# An antibody Fv against an acidic face of a cyanobacterial acetyltransferase

The surface covered by this antibody Fv, on an acetyltransferase from Cyanobacteriota, comprised several short strands and a long loop rich in glutamate and glutamine. The structures and binding effects described here came from computation, not measurement.

Target: MLLQIKESGELVKVLDVQELIDPNTNAIQAQEQEGQEEQQPDSYNKQNLAFPSGENLPRCWMDANYRNGSN

Starting Fv: VH: QVQLQQSGAELVKPGASVKLSCTPSGFTITNSIFQWVKQRPEQGLEWIGRILPDYSNTKYDPKFQGKATITADTSSNTAYLQLSSLTSEDTAVYYCASKNLLNEGRITRTYWGQGTTVTVSS VL: DIEMTQSPSSLGVSVGEKVTMSCKSSQNAFYEISKRDRLAWYQQKPGQSPKLLIYWASTRHSGVPDRFTGTGSGTDFTLTISSVKAEDLAVYYCQQRKGVLPTFGAGTKLELK

Co-folded model of the target and the binder:
């Protein structure tokens, strides 16, 4: 899965989608994609990430209490 | 072997436009990043921009906005760089570079084209 | 934009010499989000595309010989080749990726005497 950094539009490739969808995880391992050769994995804060369309990540991936008061 | 085949050398007049192509062999442009880099003989390397073909998501260096247009055509498996209103400053070698993003959990490798020489002369 | 200034523009060397070259950025290359100096060194041999040597200022890319060493931080960076080989004759570019857009220096050309 490919995401972008909100501030710069830089592209990162998510290494573990389970990490990304887990609302108890604030950061994920991803690889920068705009380098000229392979890049080493690094940690990225989910709050700084969006879909390549520009849409924000789903709240349920970022907030363990998203369903507070809902069924 | 994976290669990026770029179109042949171009000799063009000032004020014209040119459209350069970059076609991968060994993979499809879907789930890939395509980038373009300009190199003038005495100026070094300049990053122009990139496209995500699947999303039509582009990013440009502002100095190339209005000059360069990056597109892709999934049906022909080809990425393009169009340069408009050509001047002598556009005389350069233009490289495409691409990464295939389908390798789950692996560090991706960048592939480079051989370069296309554009010469702008009256 | 972050401007990258490389010096010298060219160097004449003999095989076995130690060489150093400089790269200076107009702004601090430290990127707070990744907590790295986002500075890379590239090698380009005649007729070839650029090849990554060093990223994060001092980390060698896979397969790069130990004779290549990147040092520095902030705005001042150095590439050192401890003992030059004939295959090292190339133009060397630094690149920053701290800013919104990557930018390259003008390069340092390494030539055989």
């Amino acid at each position: 899965m490919l995401l972008q950094i909100k501030e710069s539009g830089e592209l990162v490739k998510v290494l573990d989608v389970q990490e990304l969808i887990d609302p108890n995880t604030n950061a994920i391992q991803a690889q920068e994609q705009e380098g000229q050769e392979e890049q080493q994995p690094d940690s990225y804060n989910k709050q700084n990430l969006a879909f390549p369309s520009g849409e924000n990540l789903p709240r349920c991936w970022m907030d363990a209490n998203y369903r507070n008061g809902s069924n | 072997q994976v290669q990026l085949q770029q179109s042949g050398a171009e000799l063009v007049k000032p004020g014209a436009s040119v459209k350069l192509s970059c076609t991968p062999s060994g993979f499809t442009i879907t789930n890939s990043i395509f980038q373009w880099v300009k190199q003038r003989p005495e100026q070094g390397l300049e990053w122009i921009g990139r496209i995500l073909p699947d999303y039509s998501n582009t990013k440009y260096d502002p100095k190339f906005q209005g000059k360069a247009t990056i597109t892709a055509d999934t049906s022909s498996n080809t990425a393009y760089l169009q340069l408009s209103s050509l001047t002598s400053e556009d005389t350069a070698v233009y490289y495409c570079a691409s990464k295939n993003l389908l390798n789950e959990g692996r560090i991706t490798r960048t592939y480079w084209g051989q370069g296309t020489t554009v010469t702008v002369s009256s | 934009d972050i401007e990258m200034t490389q010096s010298p523009s060219s160097l004449g060397v003999s095989v076995g010499e130690k060489v150093t070259m400089s790269c200076k950025s107009s702004q601090n290359a430290f990127y707070e989000i990744s907590k790295r100096d986002r500075l890379a060194w590239y090698q380009q041999k005649p007729g070839q595309s650029p090849k990554l040597l060093i990223y994060w200022a001092s980390t060698r890319h896979s397969g790069v010989p130990d004779r290549f060493t990147g040092t520095g931080s902030g705005t001042d960076f150095t590439l050192t080749i401890s003992s030059v080989k004939a295959e090292d004759l190339a133009v060397y570019y630094c690149q920053q990726r701290k800013g919104v857009l990557p930018t390259f220096g003008a390069g340092t050309k390494l030539e055989l005497k």

Numbering runs sequentially along each chain. The heavy chain lay against target Leu2, Leu11 and Pro52, the light chain faced Glu10, Glu32 and Asp42, and both met the loop from Gln33 to Gln40. Each trial was built on, and compared with, the best design so far, called the template.

## The light-chain rim and heavy-chain CDR3

Judged against the template, trial 1, heavy-chain Q35L with light-chain R36H and V100Y, left predicted binding about the same. Heavy-chain Gln35 had only grazed the target loop, and leucine made no stable contact. Light-chain His36 gave up the arginine's salt bridge to target Asp42, while Tyr100 settled against target Ser8. Either the bridge mattered little or the new packing offset it.

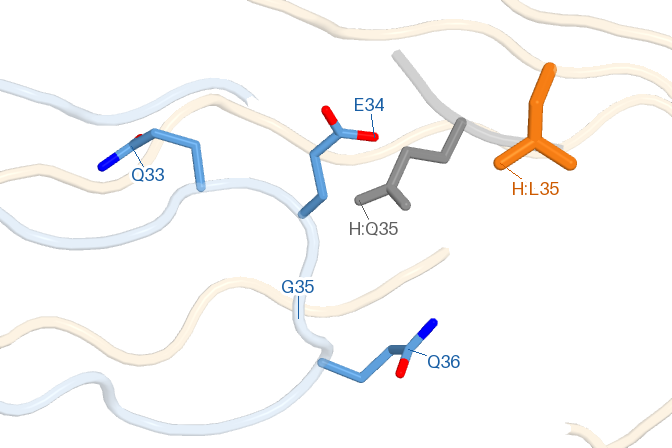
Heavy-chain Q35L beside target Gln33 to Gln36, with the old side chain gray, the new one orange and target residues blue. In every panel, a dashed line is a polar contact in that particular model; the text goes by what most predictions agree on, which may be fewer bonds.

Trial 2, heavy-chain L52Y and L101M, was probably a neutral change in the predictions. Tyr52 kept the leucine's contacts with target Leu2 and Leu11 and added Pro52. Met101 still lay against target Leu2 and Gln33, although backbone hydrogen bonds from CDR3 to target Lys13 were lost. Both sites seemed to tolerate another large, uncharged side chain.

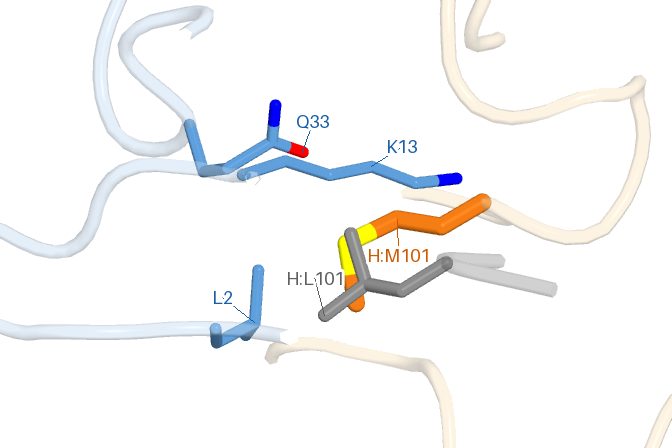
Heavy-chain L101M with target Leu2, Lys13 and Gln33.

Consider trial 3, heavy-chain K99V and L101I with light-chain Y55L: it did not appreciably alter predicted binding. Val99 could not reproduce the lysine's hydrogen bonds to the target loop's backbone, and Ile101 rested on target Leu2 and Lys13. Light-chain Leu55 traded a hydrogen bond with target Gln40 for packing on Gln39. Nonpolar contact may have compensated for the polar losses.

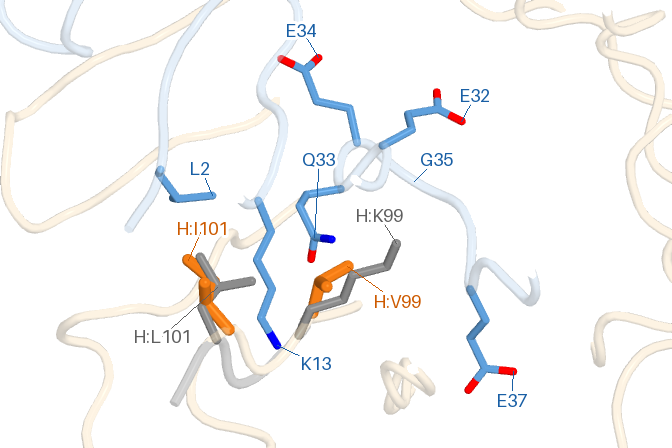
Heavy-chain K99V and L101I with target Leu2, Lys13, Glu32 to Gly35 and Glu37.

When trial 4 introduced heavy-chain E104D and I107Q with light-chain R36L, computed binding held steady. Position 104 had scarcely reached the target. Gln107 only brushed target Glu38, where isoleucine had packed against Glu38 and Gln40. The light-chain salt bridge to target Asp42 again vanished without net cost, suggesting it was dispensable. The starting design remained the template.

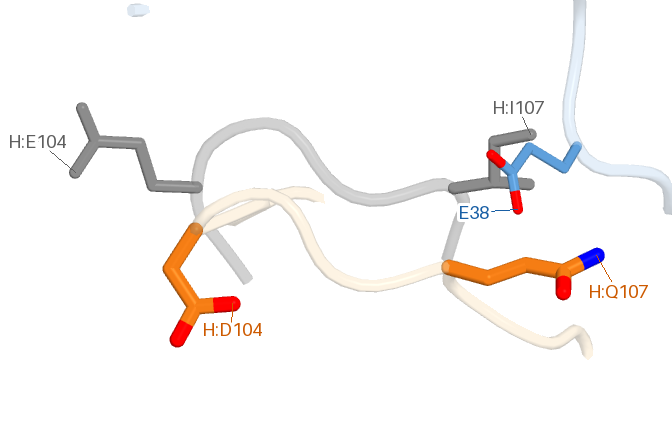
Heavy-chain I107Q and E104D with target Glu38, the old binder superimposed on the new pose.

Under heavy-chain L102E and I107Y, in trial 5, predicted binding was far better, and both changes entered the template. Glu102, like the leucine, only skimmed target Lys13, while Tyr107 lay against target Glu38. Elsewhere, light-chain Arg97 gained a salt bridge to target Glu37 and heavy-chain Asn57 a hydrogen bond to target Gln4, though some other polar contacts went. The ring may have reseated the acidic loop, and the glutamate may have favored the nearby lysine, but neither change was tested alone.

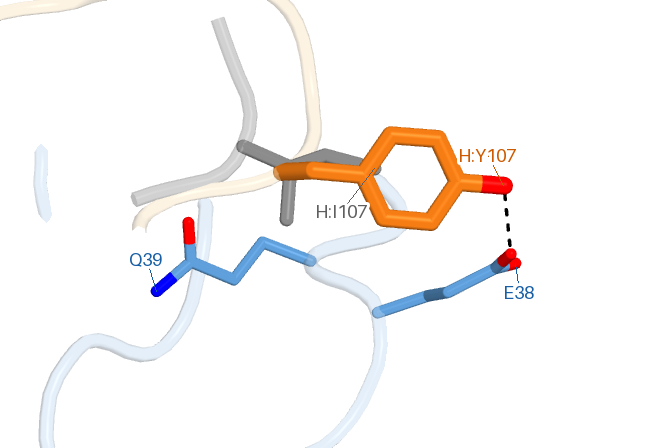
Heavy-chain I107Y with target Glu38 and Gln39, the old binder superimposed on the new pose.

## Heavy-chain CDR2 and the surrounding loops

Relative to this template, heavy-chain N57I and light-chain Y55N in trial 6 greatly diminished predicted binding. Heavy-chain Asn57 had hydrogen-bonded to target Gln4 and the backbone of Pro52, whereas isoleucine could only pack on Pro52 and Ser53. Light-chain Tyr55 had covered target Glu37 and hydrogen-bonded to Glu38, and the shorter asparagine kept neither contact. Either loss could have been responsible.

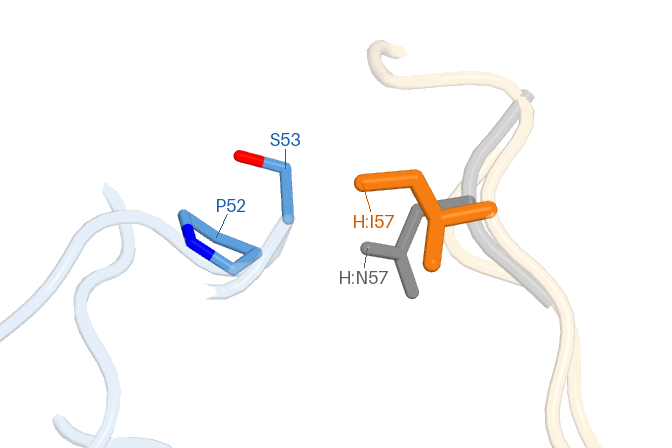
Heavy-chain N57I with target Pro52 and Ser53, the old binder superimposed on the new pose.

Trial 7, heavy-chain L101E with light-chain S34K, came out as probably a much worse binder in the model. Glu101 formed a salt bridge with target Lys13 but abandoned Leu2 and Gln33, and light-chain Lys34 reached target Glu32. The pose shifted, and heavy-chain Ile33 and Arg50 came off target Leu11. Since methionine and isoleucine had been tolerated at 101, a charge may have suited this partly nonpolar site poorly, though the lysine could also have driven the shift.

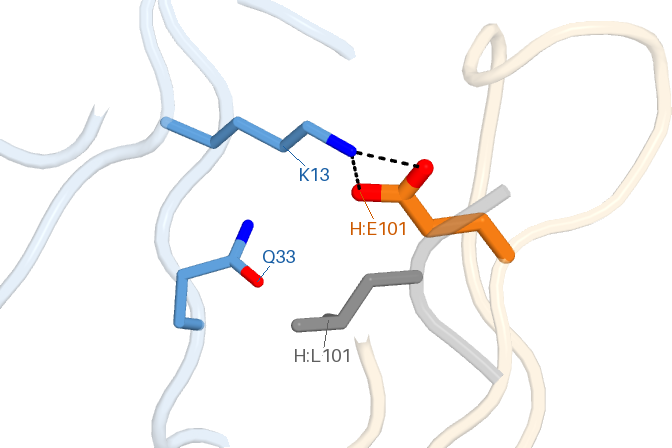
Heavy-chain L101E with target Lys13 and Gln33, the old binder superimposed on the new pose.

Trial 8 brought heavy-chain Y55K and N57V, which hurt predicted binding badly. Tyr55 had rested on target Pro52, a natural partner for an aromatic ring, and lysine found no lasting contact. Val57 hardly reached that proline and could not supply the asparagine's hydrogen bonds, so this edge of the interface largely let go.

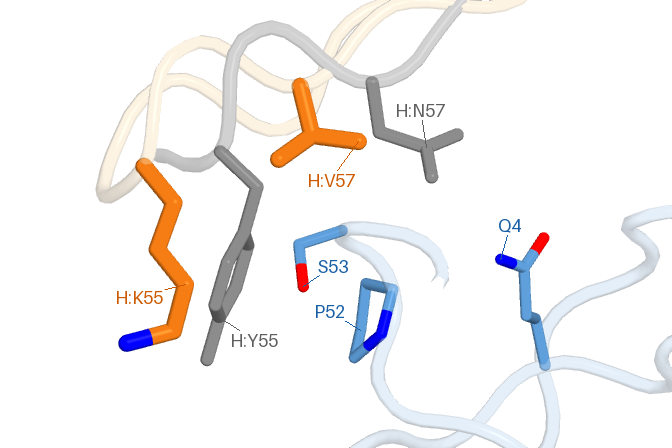
Heavy-chain N57V and Y55K with target Gln4, Pro52 and Ser53.

When heavy-chain N57Y and light-chain Y31R went into the template in trial 9, modelled binding declined sharply. Like isoleucine, Tyr57 packed on target Pro52 and Ser53 without the asparagine's hydrogen bonds. Light-chain Arg31 bridged to target Glu10 and Glu32, but light-chain Arg97 lost Glu32 and Glu37, so the arginines may have competed. Every replacement of Asn57 had accompanied a large predicted loss, although always alongside another change.

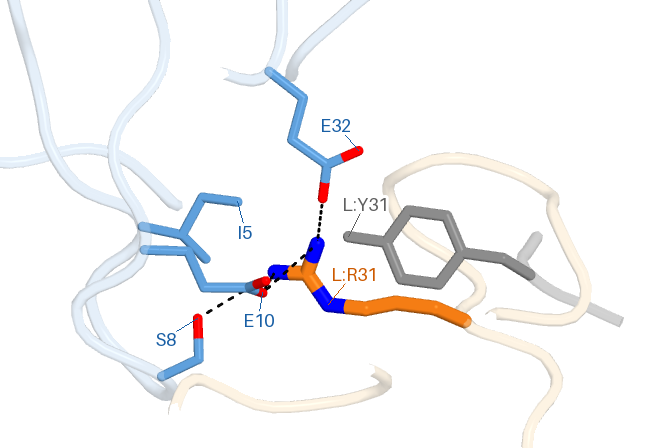
Light-chain Y31R with target Ile5, Ser8, Glu10 and Glu32.

With heavy-chain L52I and R106N plus light-chain I33A, in trial 10, expected binding was much worse. Ile52 kept target Leu11 but lost Leu2 and Pro52, all of which tyrosine had reached. Asn106 gained a backbone hydrogen bond with target Gln31, and light-chain Ala33 lay against target Tyr44 and Asn48. The pose moved, again pulling heavy-chain Ile33 and Arg50 off target Leu11. Isoleucine's branching near the backbone may have fitted poorly at 52.

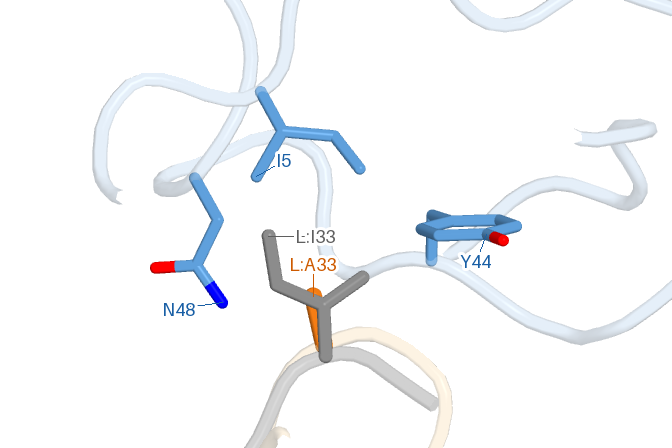
Light-chain I33A with target Ile5, Tyr44 and Asn48, the old binder superimposed on the new pose.

## Around the acidic loop

Compared with the template, trial 11, heavy-chain R106Y and light-chain Y55K, gave greatly reduced predicted binding. Tyr106 packed on target Gln39 and Pro41, more contact than the arginine had made. Light-chain Lys55, despite its complementary charge, merely grazed target Glu37 and Glu38. Leucine had been tolerated there on the earlier template, so nonpolar bulk probably counted for more than charge, though removing Arg106 may also have cost something.

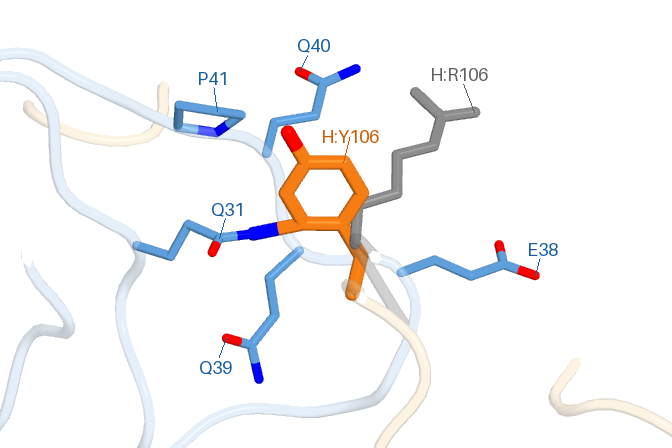
Heavy-chain R106Y with target Gln31 and Glu38 to Pro41.

Trial 12, heavy-chain I33L and T110V with light-chain P102L, was predicted to be a better binder and became the template. Leu33 had only glancing contact with target Leu11 and Gln33, where isoleucine had packed. Val110 stayed on target Gln36, and light-chain residue 102 made no stable contact before or after. Heavy-chain Gly105 gained a backbone hydrogen bond with target Gln31, and Arg106 reached target Gln40. The changed residues' own contacts did not explain the gain, which may have been indirect.

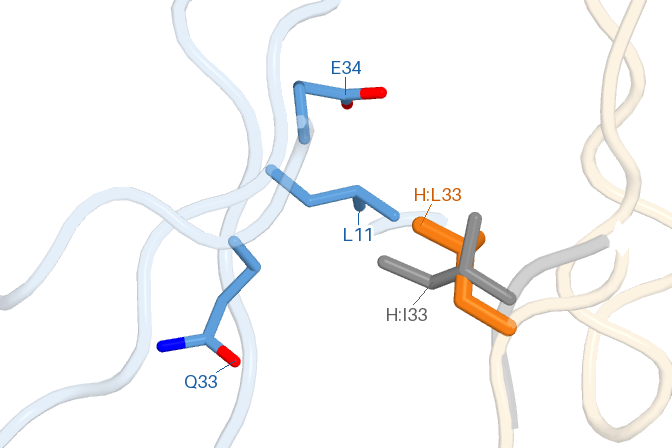
Heavy-chain I33L with target Leu11, Gln33 and Glu34.

Take trial 13, heavy-chain V110P with light-chain R38Y: it hurt computed binding severely. Light-chain Tyr38 hydrogen-bonded to and packed on target Glu32, but the arginine's salt bridges with Glu10 and Glu32 were gone. Pro110 still touched target Gln36, yet heavy-chain CDR3 lost its newly gained contacts with target Gln31 and Gln40. Both the missing charge and a proline-constrained backbone were plausible causes.

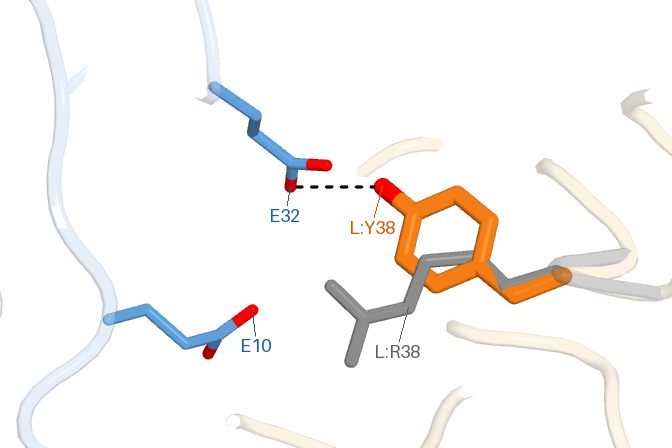
Light-chain R38Y with target Glu10 and Glu32.

When trial 14 added heavy-chain Y55M and G105F with light-chain R97G, predicted binding fell steeply. Light-chain Arg97 had bridged target Glu10, Glu32 and Glu37 and packed on Glu34, and glycine did none of this. Heavy-chain Phe105 lost the backbone bond to target Gln31, while Met55 kept target Pro52 but not Ser53. Leaving the glutamate cluster short of a countercharge was the likeliest explanation, though it was not isolated.

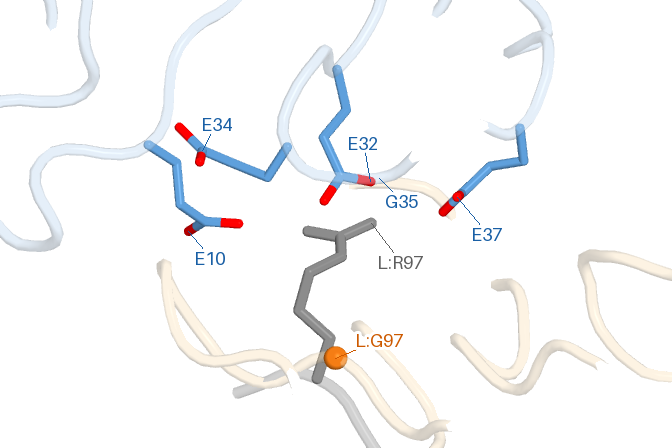
Light-chain R97G with target Glu10, Glu32, Glu34, Gly35 and Glu37.

Under heavy-chain R50N and Y107N with light-chain V100R, in trial 15, modelled binding was far worse. Heavy-chain Arg50 had hydrogen-bonded to the backbone of target Gly9, packed on Leu11 and bridged to Glu34. Asparagine was apparently too short for any of these, and Asn107 likewise lost target Glu38. Light-chain Arg100 formed its own salt bridge with target Glu34, which was not enough to compensate.

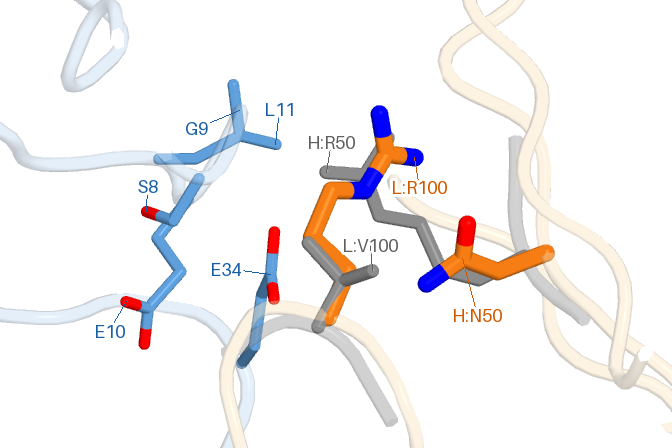
Light-chain V100R and heavy-chain R50N with target Ser8 to Leu11 and Glu34.

## The interface as a whole

The best design came from trial 12 and carried heavy-chain I33L, L102E, I107Y and T110V with light-chain P102L. Its predicted binding was far better than that of the start, and its interface was modelled with confidence.

Final Fv: VH: QVQLQQSGAELVKPGASVKLSCTPSGFTITNSLFQWVKQRPEQGLEWIGRILPDYSNTKYDPKFQGKATITADTSSNTAYLQLSSLTSEDTAVYYCASKNLENEGRYTRVYWGQGTTVTVSS VL: DIEMTQSPSSLGVSVGEKVTMSCKSSQNAFYEISKRDRLAWYQQKPGQSPKLLIYWASTRHSGVPDRFTGTGSGTDFTLTISSVKAEDLAVYYCQQRKGVLLTFGAGTKLELK

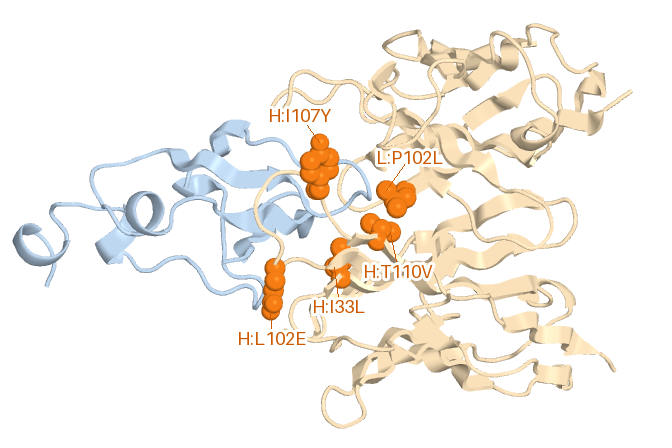
The final complex, with the target pale blue, the binder pale orange and side chains that differ from the start as orange spheres.

Because changes always came in groups, the preferences of single positions remain inferences. The predictions favored arginines at light-chain 38 and 97 against the target's Glu10, Glu32 and Glu37 cluster, and at heavy-chain 50 across target Gly9, Leu11 and Glu34. They favored tyrosines at heavy-chain 107 and light-chain 55 along target Glu37 and Glu38. Near target Leu2, Leu11 and Pro52, they favored leucine or tyrosine at heavy-chain 52, tyrosine at 55, a hydrogen-bonding asparagine at 57 and a nonpolar side chain at 101. Light-chain 36, at the rim, appeared permissive.

The predictions disfavored shortening the central arginines, trading the hydrogen bonds of heavy-chain Asn57 for packing, and putting proline or bulk at heavy-chain 110 or 105, respectively. Acidic as this surface was, added positive charge never rescued a design that had lost established contacts.